# Nanobody substitutions at the interface with a DUF3368 protein

The target is a DUF3368 domain-containing protein from Hydrogenothermaceae.

Target sequence: MRKVVSNTTPILSFIKLNRIDILEKIYERILIPEAVFGEIQEGKNKYYIDISKEPWIEILKVENRKILEQLEKELDKGEAEAIALSLELPADLLLIDEKLGRRIAEEKGIKISGTIGILIKAKKQGIIKEVKPFIYELIEKGNYYEESFIKLILQHTGEM

Starting nanobody, numbered sequentially along the chain: DVQLVESGGGLVQPGGSLRLSCAASGDDPVFISMGWYRQAPGKQRELVATITLDGSTNYADSVKGRFTISRDNAKNTVYLQMNSLRPEDTAVYYCNAKEFGAQGDITDYWGQGTLVTVSS

The two are predicted to dock like this:
């Protein structure tokens, strides 16, 4: 069906919100490469959950080592595997927040989204009523967003 | 691979009405806001109306009370109901939609335009 791959940061953001259910409700199934799984599980701290217990998250191995090796020259292992897996399947969508990773994915023709786009989609689908409280919770929990960008988002959602 | 396609333009007499539609094609785009702009010959493109994801609207002063913007989020479609049309409303009308990404990623999508002519 629809193949949605995720990098580490979008999943961690929804773990911080205690709302990984949003990802399941929107995408039904998310595919992550082994490196992304390892990064999520390695980060045992305040916001840890064991994502191996989520049957809607599937862990896949990247088979194309040549492409992976090229990507690793510029990207960390999680990003490189997420992009490589997206090319290999191919993925219908890649969830990724990092600027360089997003640019490289787009150059390779991969459709992308990220944490803010997911929240906007959740609001559009009626899964959440407002984006504003989620953005501020992420800021409290260590995410950084430019204030002018937050204002622009909220103006266009109608929450300002 | 998002494309916006306007329709509903045409020739109408002063005082008449038209309804413009703009449908998005592509793989499940998520637009945060949508709007209508217009450009008359020899003039700069100007804002006509915008609508937020929540449905809040903003209108140029020149069209307030005569034009109504609305959207159907399920169909990714935005509409402009134009009533009490005047010759000065003659322009090519362009659909706009915004998609927001992670941080600072804003993509504007524009349609090709639909001509509205108001003439006796």
């Amino acid at each position: 069906m629809r193949k949605v791959v995720s990098n580490t940061t979008p999943i961690l953001s929804f773990i911080k919100l205690n709302r990984i259910d949003i990802l399941e409700k929107i995408y039904e199934r998310i595919l992550i490469p082994e490196a992304v799984f390892g990064e999520i599980q390695e980060g045992k701290n305040k916001y840890y959950i064991d994502i191996s217990k989520e049957p809607w998250i599937e862990i896949l191995k990247v088979e194309n080592r040549k492409i992976l090796e090229q990507l690793e020259k510029e990207l960390d292992k999680g990003e490189a595997e997420a992009i490589a897996l997206s090319l290999e399947l191919p993925a219908d969508l890649l969830l990724i927040d990092e600027k360089l990773g997003r640019r490289i994915a787009e150059e390779k023709g991969i459709k992308i989204s990220g944490t803010i786009g997911i929240l906007i989609k959740a609001k559009k689908q009626g899964i959440i009523k407002e984006v504003k409280p989620f953005i501020y919770e992420l800021i409290e929990k260590g995410n950084y967003y430019e204030e002018s960008f937050i204002k622009l988002i909220l103006q266009h959602t109608g929450e300002m | 691979d998002v494309q916006l396609v306007e329709s509903g333009g045409g020739l109408v007499q002063p005082g008449g009405s038209l309804r413009l539609s703009c449908a998005a094609s592509g793989d499940d785009p998520v637009f945060i806001s949508m709007g209508w702009y217009r450009q008359a010959p020899g003039k700069q493109r100007e804002l006509v109306a915008t609508i937020t994801l929540d449905g809040s609207t903003n209108y140029a002063d020149s069209v307030k009370g005569r034009f109504t913007i609305s959207r159907d989020n399920a169909k990714n479609t935005v509409y402009l109901q134009m009533n009490s049309l005047r010759p000065e409303d003659t322009a090519v009308y362009y659909c706009n939609a915004k998609e927001f990404g992670a941080q600072g990623d804003i993509t504007d999508y524009w349609g090709q335009g639909t001509l509205v002519t108001v003439s006796s």

All structures and effects described here are computed predictions, plausible but untested by experiment.

## Loop contacts with the target's C-terminal half

Step 1 applies S33N+A102T+I106Y to the starting design, the first parent. Binder Ser33 hydrogen-bonds to target His156, while Ala102 and Ile106 rest against target Arg102 and Phe149, respectively. Together, the substitutions severely impair predicted binding. The variant has no reliable placement on the target. All three side chains grow, so crowding is plausible, but none can be singled out.

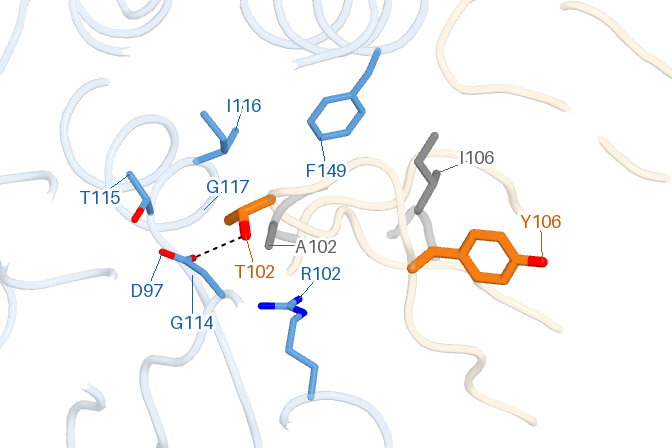
A102T and I106Y near target Arg102 and Phe149, with old side chains in gray, new ones in orange and target residues in blue. The close-ups each come from a single predicted structure, whose polar contacts are dashed; the text follows the consensus of the predictions, so the two can differ.

Step 2 assesses Q103L. Binder Gln103 hydrogen-bonds to the backbone of target Tyr144 and lies against Tyr145. Predicted binding is far weaker than the parent's, with no well-defined complex. Leucine cannot form that hydrogen bond, which may help anchor CDR3 in this parent.

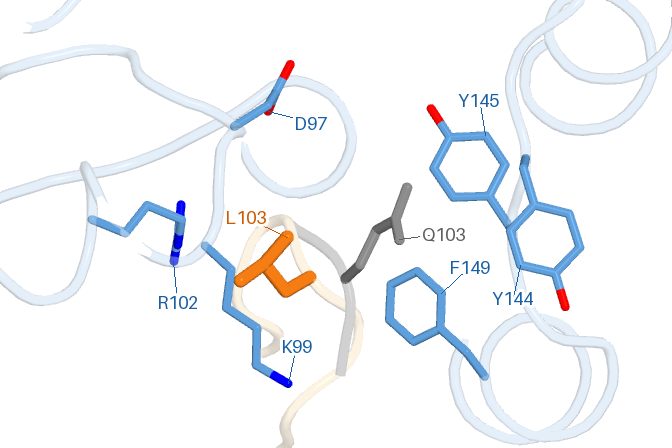
Q103L near target Tyr144, Tyr145 and Phe149.

Step 3 is I32H, where the binder's isoleucine contacts target Ile120, Ile153, His156 and Thr157. The modelled hold on the target is much looser, and the orientation is uncertain. A polar, rigid imidazole probably fits poorly into this largely nonpolar site.

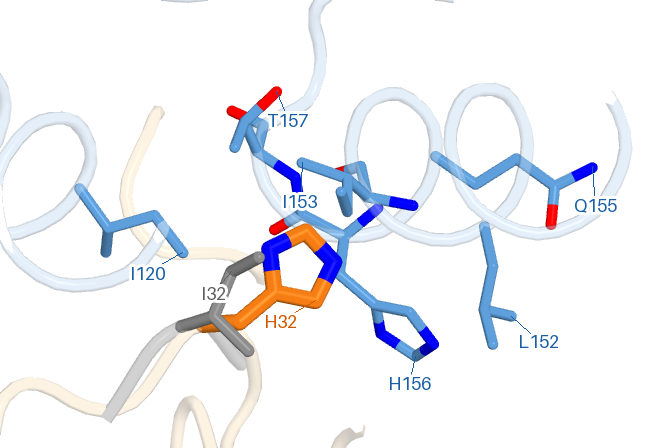
I32H overlaid on the parent's pose, with target Ile120, Ile153, His156 and Thr157.

Step 4 makes L53P. Binder Leu53 lies against target Lys123, Lys124 and Thr157 and shares a backbone hydrogen bond with His156. Swapped into the parent, proline sharply reduces predicted binding and leaves no dependable pose. It lacks both a backbone NH and leucine's reach, so it may disrupt the hydrogen bond and the packing alike.

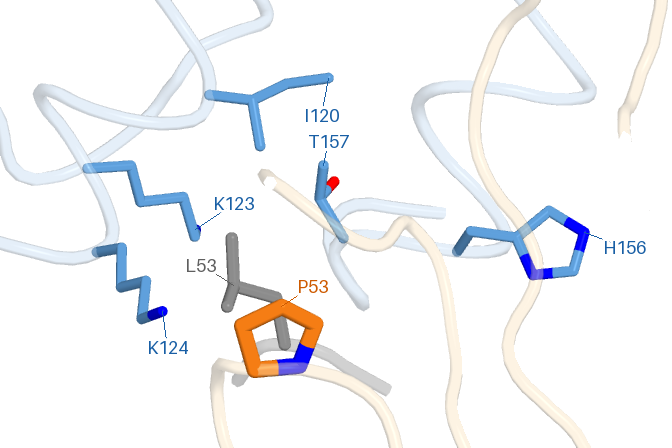
L53P overlaid on the parent's pose, with target Lys123, Lys124, His156 and Thr157.

## Loop backbones and the target's lysines

Step 5 combines D27I+S56P+G104L. Binder Asp27 has a backbone hydrogen bond with target Lys111, Ser56 has no consistent partner, and Gly104 grazes target Phe149. When introduced into this binder, the set greatly impairs predicted binding. No convincing complex emerges. Lost charge near the lysine or altered loop shapes could be responsible.

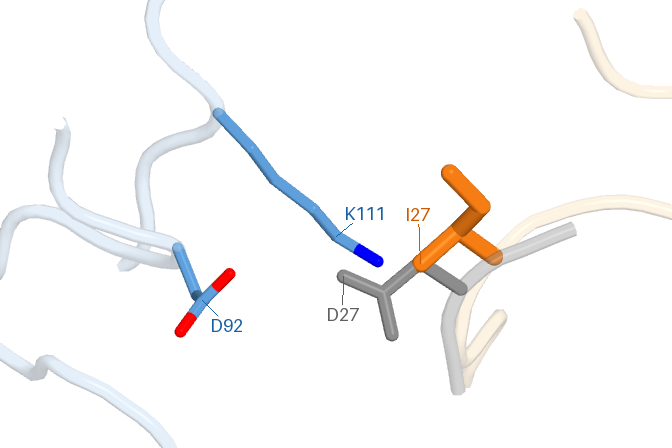
D27I beside target Asp92 and Lys111.

Step 6 examines L53F+G101D. Binder Leu53 sits against target Lys123, Lys124 and Thr157, and Gly101 lightly contacts target Arg102, Ile116, Gly117 and Phe149. Computed binding falls far below the parent's, and the binder's position is unresolved. The ring may be too bulky, or the aspartate may bring charge too close to nonpolar surface.

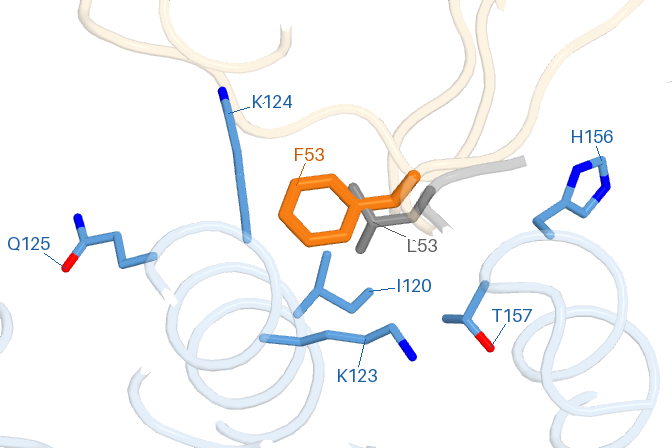
L53F overlaid on the parent's pose, with target Lys123, Lys124 and Thr157.

Step 7 is P29I+D54E+G101P. Binder Pro29 hydrogen-bonds through its backbone to target Lys124, and Gly101 skims the surface around target Ile116. Binder Asp54 forms a salt bridge with target Lys123 and a backbone hydrogen bond with Thr157, close to the like-charged Glu159. The expected hold is far looser, without a trustworthy pose. Removing one proline and adding another may reshape two loops, and glutamate may shift the salt bridge, but these effects are not separated.

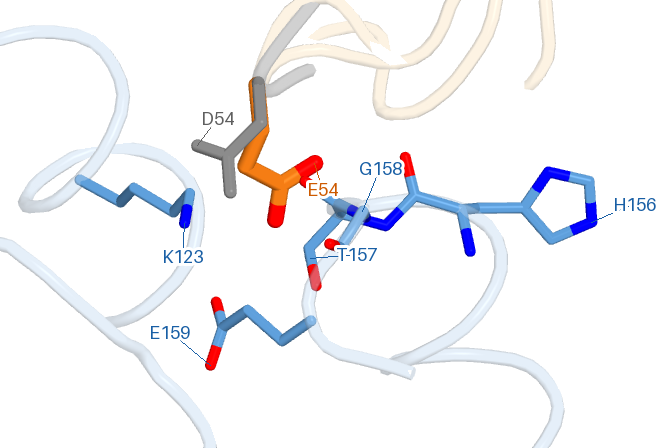
D54E overlaid on the parent's pose, with target Lys123, Thr157 and Glu159.

## CDR3 and the surface around target Phe149

Step 8 introduces F100T+A102G. Binder Phe100 contacts target Phe149, Leu152, Ile153 and His156, and Ala102 touches target Arg102. The pair boosts predicted binding, and this variant becomes the parent. Thr100 retains only the Ile153 contact, while Gly102 brushes target Arg102, Ile116, Gly117 and Phe149. Binder Gly101 gains a backbone hydrogen bond with target Gly114 and Val30 reaches target Lys124, although Ile32 loses target Ile153 and Thr157. The smaller residues may let CDR3 settle differently, though neither is tested alone.

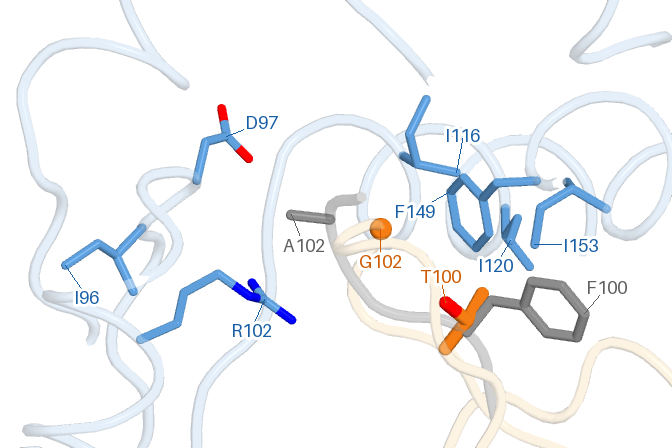
F100T and A102G with target Arg102, Ile116, Ile120, Phe149 and Ile153.

Step 9 makes T100L, replacing the binder threonine that rests on target Ile153. In this parent, the substitution strongly impairs predicted binding, and no clear pose remains. Leucine should suit a nonpolar surface, so the contacts do not explain the loss. The surrounding binder residues may not accommodate it.

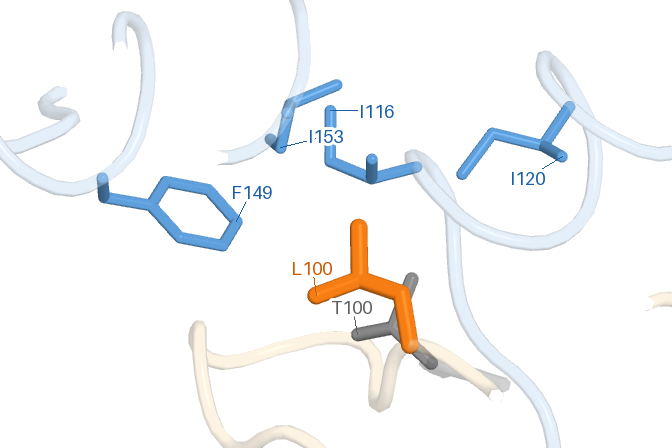
T100L with target Ile116, Ile120, Phe149 and Ile153.

Step 10 assesses T52V+I106Y. Binder Thr52 contacts target His156 and Gly158, and Ile106 now lies on target Leu152 and Ile153. Modelled binding is much weaker than the parent's, with no settled orientation. Valine removes a hydroxyl and tyrosine adds bulk. I106Y also appears in step 1, which makes it suspect, but it is never isolated.

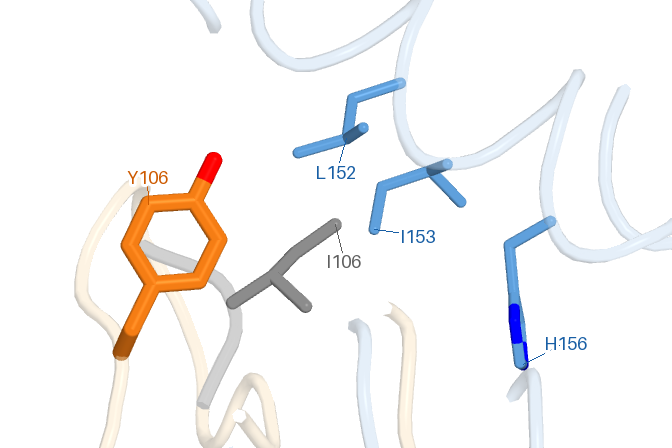
I106Y with target Leu152, Ile153 and His156.

Step 11 is G104N, at a binder glycine in marginal contact with target Phe149. The predicted hold is looser. Asn104 hydrogen-bonds to the backbone of target Glu146 and packs against Glu146 and Phe149. These added contacts do not account for the decline, which may reflect a loop shape that favors glycine.

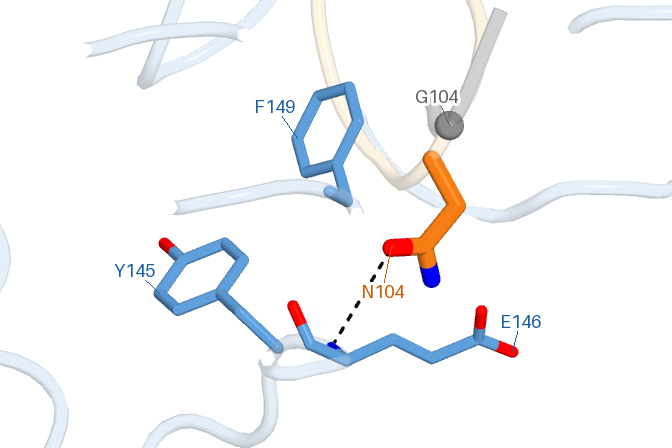
G104N with target Tyr145, Glu146 and Phe149.

Step 12 repeats Q103L, with binder Gln103 now lying against target Asp97 and Arg102. Swapped into this parent, leucine leaves predicted binding essentially unchanged, and the parent is retained. Leu103 keeps both contacts. Unlike in step 2, the glutamine has no hydrogen bond to the target to lose, which probably explains the tolerance.

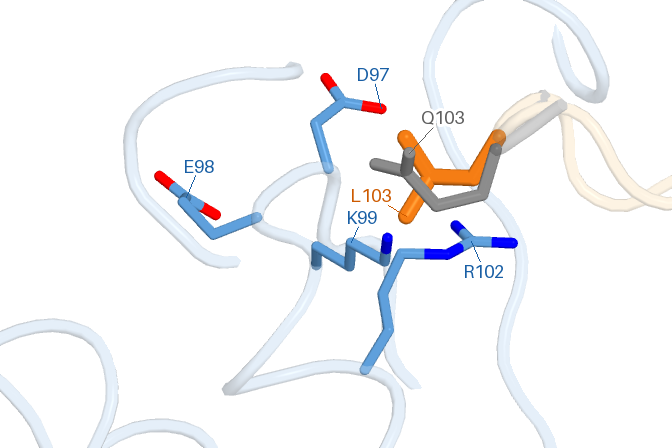
Q103L with target Asp97, Lys99 and Arg102.

## The target His156 region and adjoining CDR3 contacts

Step 13 combines I32L+S56K+I106L. Binder Ile32 contacts target Ile120 and His156, Ser56 has no steady partner, and Ile106 contacts target Leu152 and Ile153. The combination improves predicted binding and is carried forward. Leu32 keeps the same partners, Lys56 touches target Gly158 and hydrogen-bonds to its backbone, and Leu106 trades Ile153 for His156. Binder Leu53 loses target Lys124, and Gly101 loses its bond to target Gly114. Lysine's reach and reshaped packing around His156 may both contribute, but their shares are unknown.

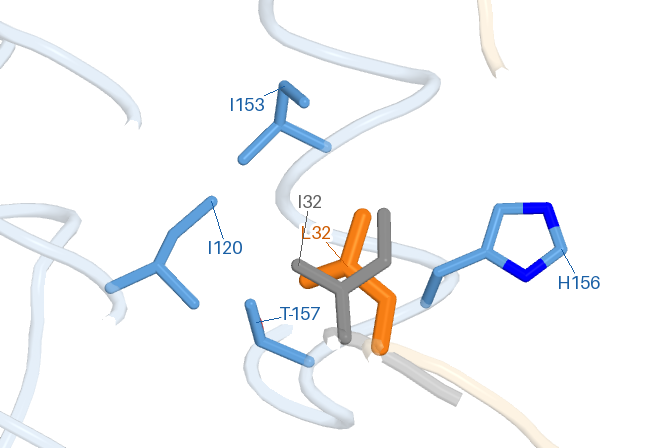
I32L with target Ile120, Ile153, His156 and Thr157.

Step 14 revisits T100L, with binder Thr100 now resting on target Ile120. Predicted binding is stronger than the parent's, and the variant replaces it. Leu100 packs against target Phe149 and Ile153, and Leu53 regains target Lys124. The backbone hydrogen bond to target Arg102 passes from binder Gly101 to Gly102, and Gln103 gains a hydrogen bond to target Glu106. The contrast with step 9 points to the three intervening substitutions, perhaps because the leucines at binder positions 32 and 106 leave suitable room.

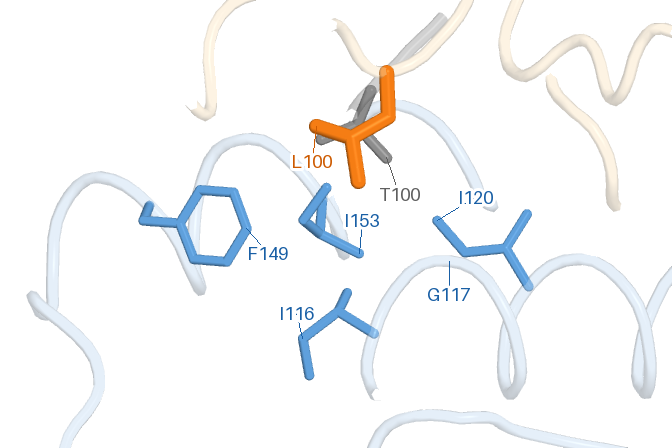
T100L with target Ile116, Ile120, Phe149 and Ile153.

Step 15 is G101V, at a binder glycine that lightly contacts target Arg102. The modelled hold is looser, so the parent stays. Val101 only grazes target Glu106. Binder Leu100 adds contacts with target Ile116 and Ile120, but Gln103 loses its hydrogen bond to Glu106. The branched side chain probably distorts the loop, consistent with the predicted losses in the combinations placing aspartate or proline here.

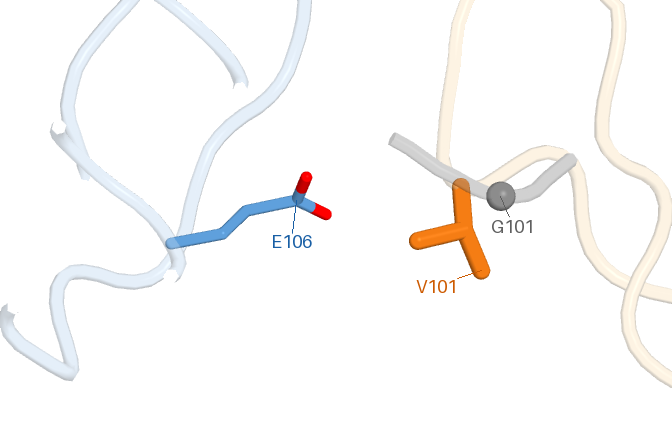
G101V beside target Glu106.

## The resulting interface

The best design is the step 14 variant, carrying I32L+S56K+F100L+A102G+I106L. Its predicted binding is far stronger than the starting design's, and its interface is modelled with confidence.

Final sequence: DVQLVESGGGLVQPGGSLRLSCAASGDDPVFLSMGWYRQAPGKQRELVATITLDGKTNYADSVKGRFTISRDNAKNTVYLQMNSLRPEDTAVYYCNAKELGGQGDLTDYWGQGTLVTVSS

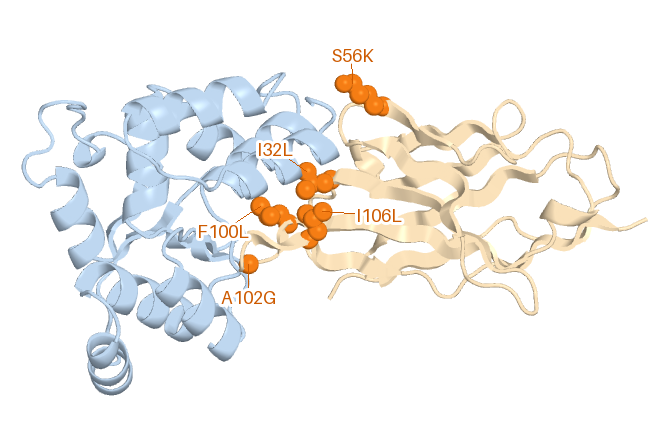
The final complex, with the target in pale blue, the binder in pale orange and side chains that differ from the start as orange spheres.

The predictions favor aliphatic side chains over the target patch formed by Ile120, Phe149, Leu152, Ile153 and His156. Binder Val30, Leu32, Leu100 and Leu106 cover it, although Leu100 helps only with suitable neighbors. Target His156 is central, also hydrogen-bonding with binder Ser33 and the Leu53 backbone and contacting Thr52 and Lys98.

Around this patch, the favored design matches charges and hydrogen-bonding groups. Binder Asp27, Asp28 and Asp54 pair with target Lys111, Lys121 and Lys123, respectively. Binder Pro29 and Asn76 hydrogen-bond to target Lys124, Lys56 to the target Gly158 backbone, and Gln103 to target Glu106. Glycine is favored at binder positions 101 and 104, and Gly102 offers its backbone to target Arg102.

The predictions argue against histidine at binder position 32, proline at 53, valine at 101 and asparagine at 104. Aromatic rings at 53 and 106 are doubtful, though seen only in combinations. Extra contacts do not ensure stronger predicted binding, and a CDR3 substitution merits reassessment whenever its neighbors change.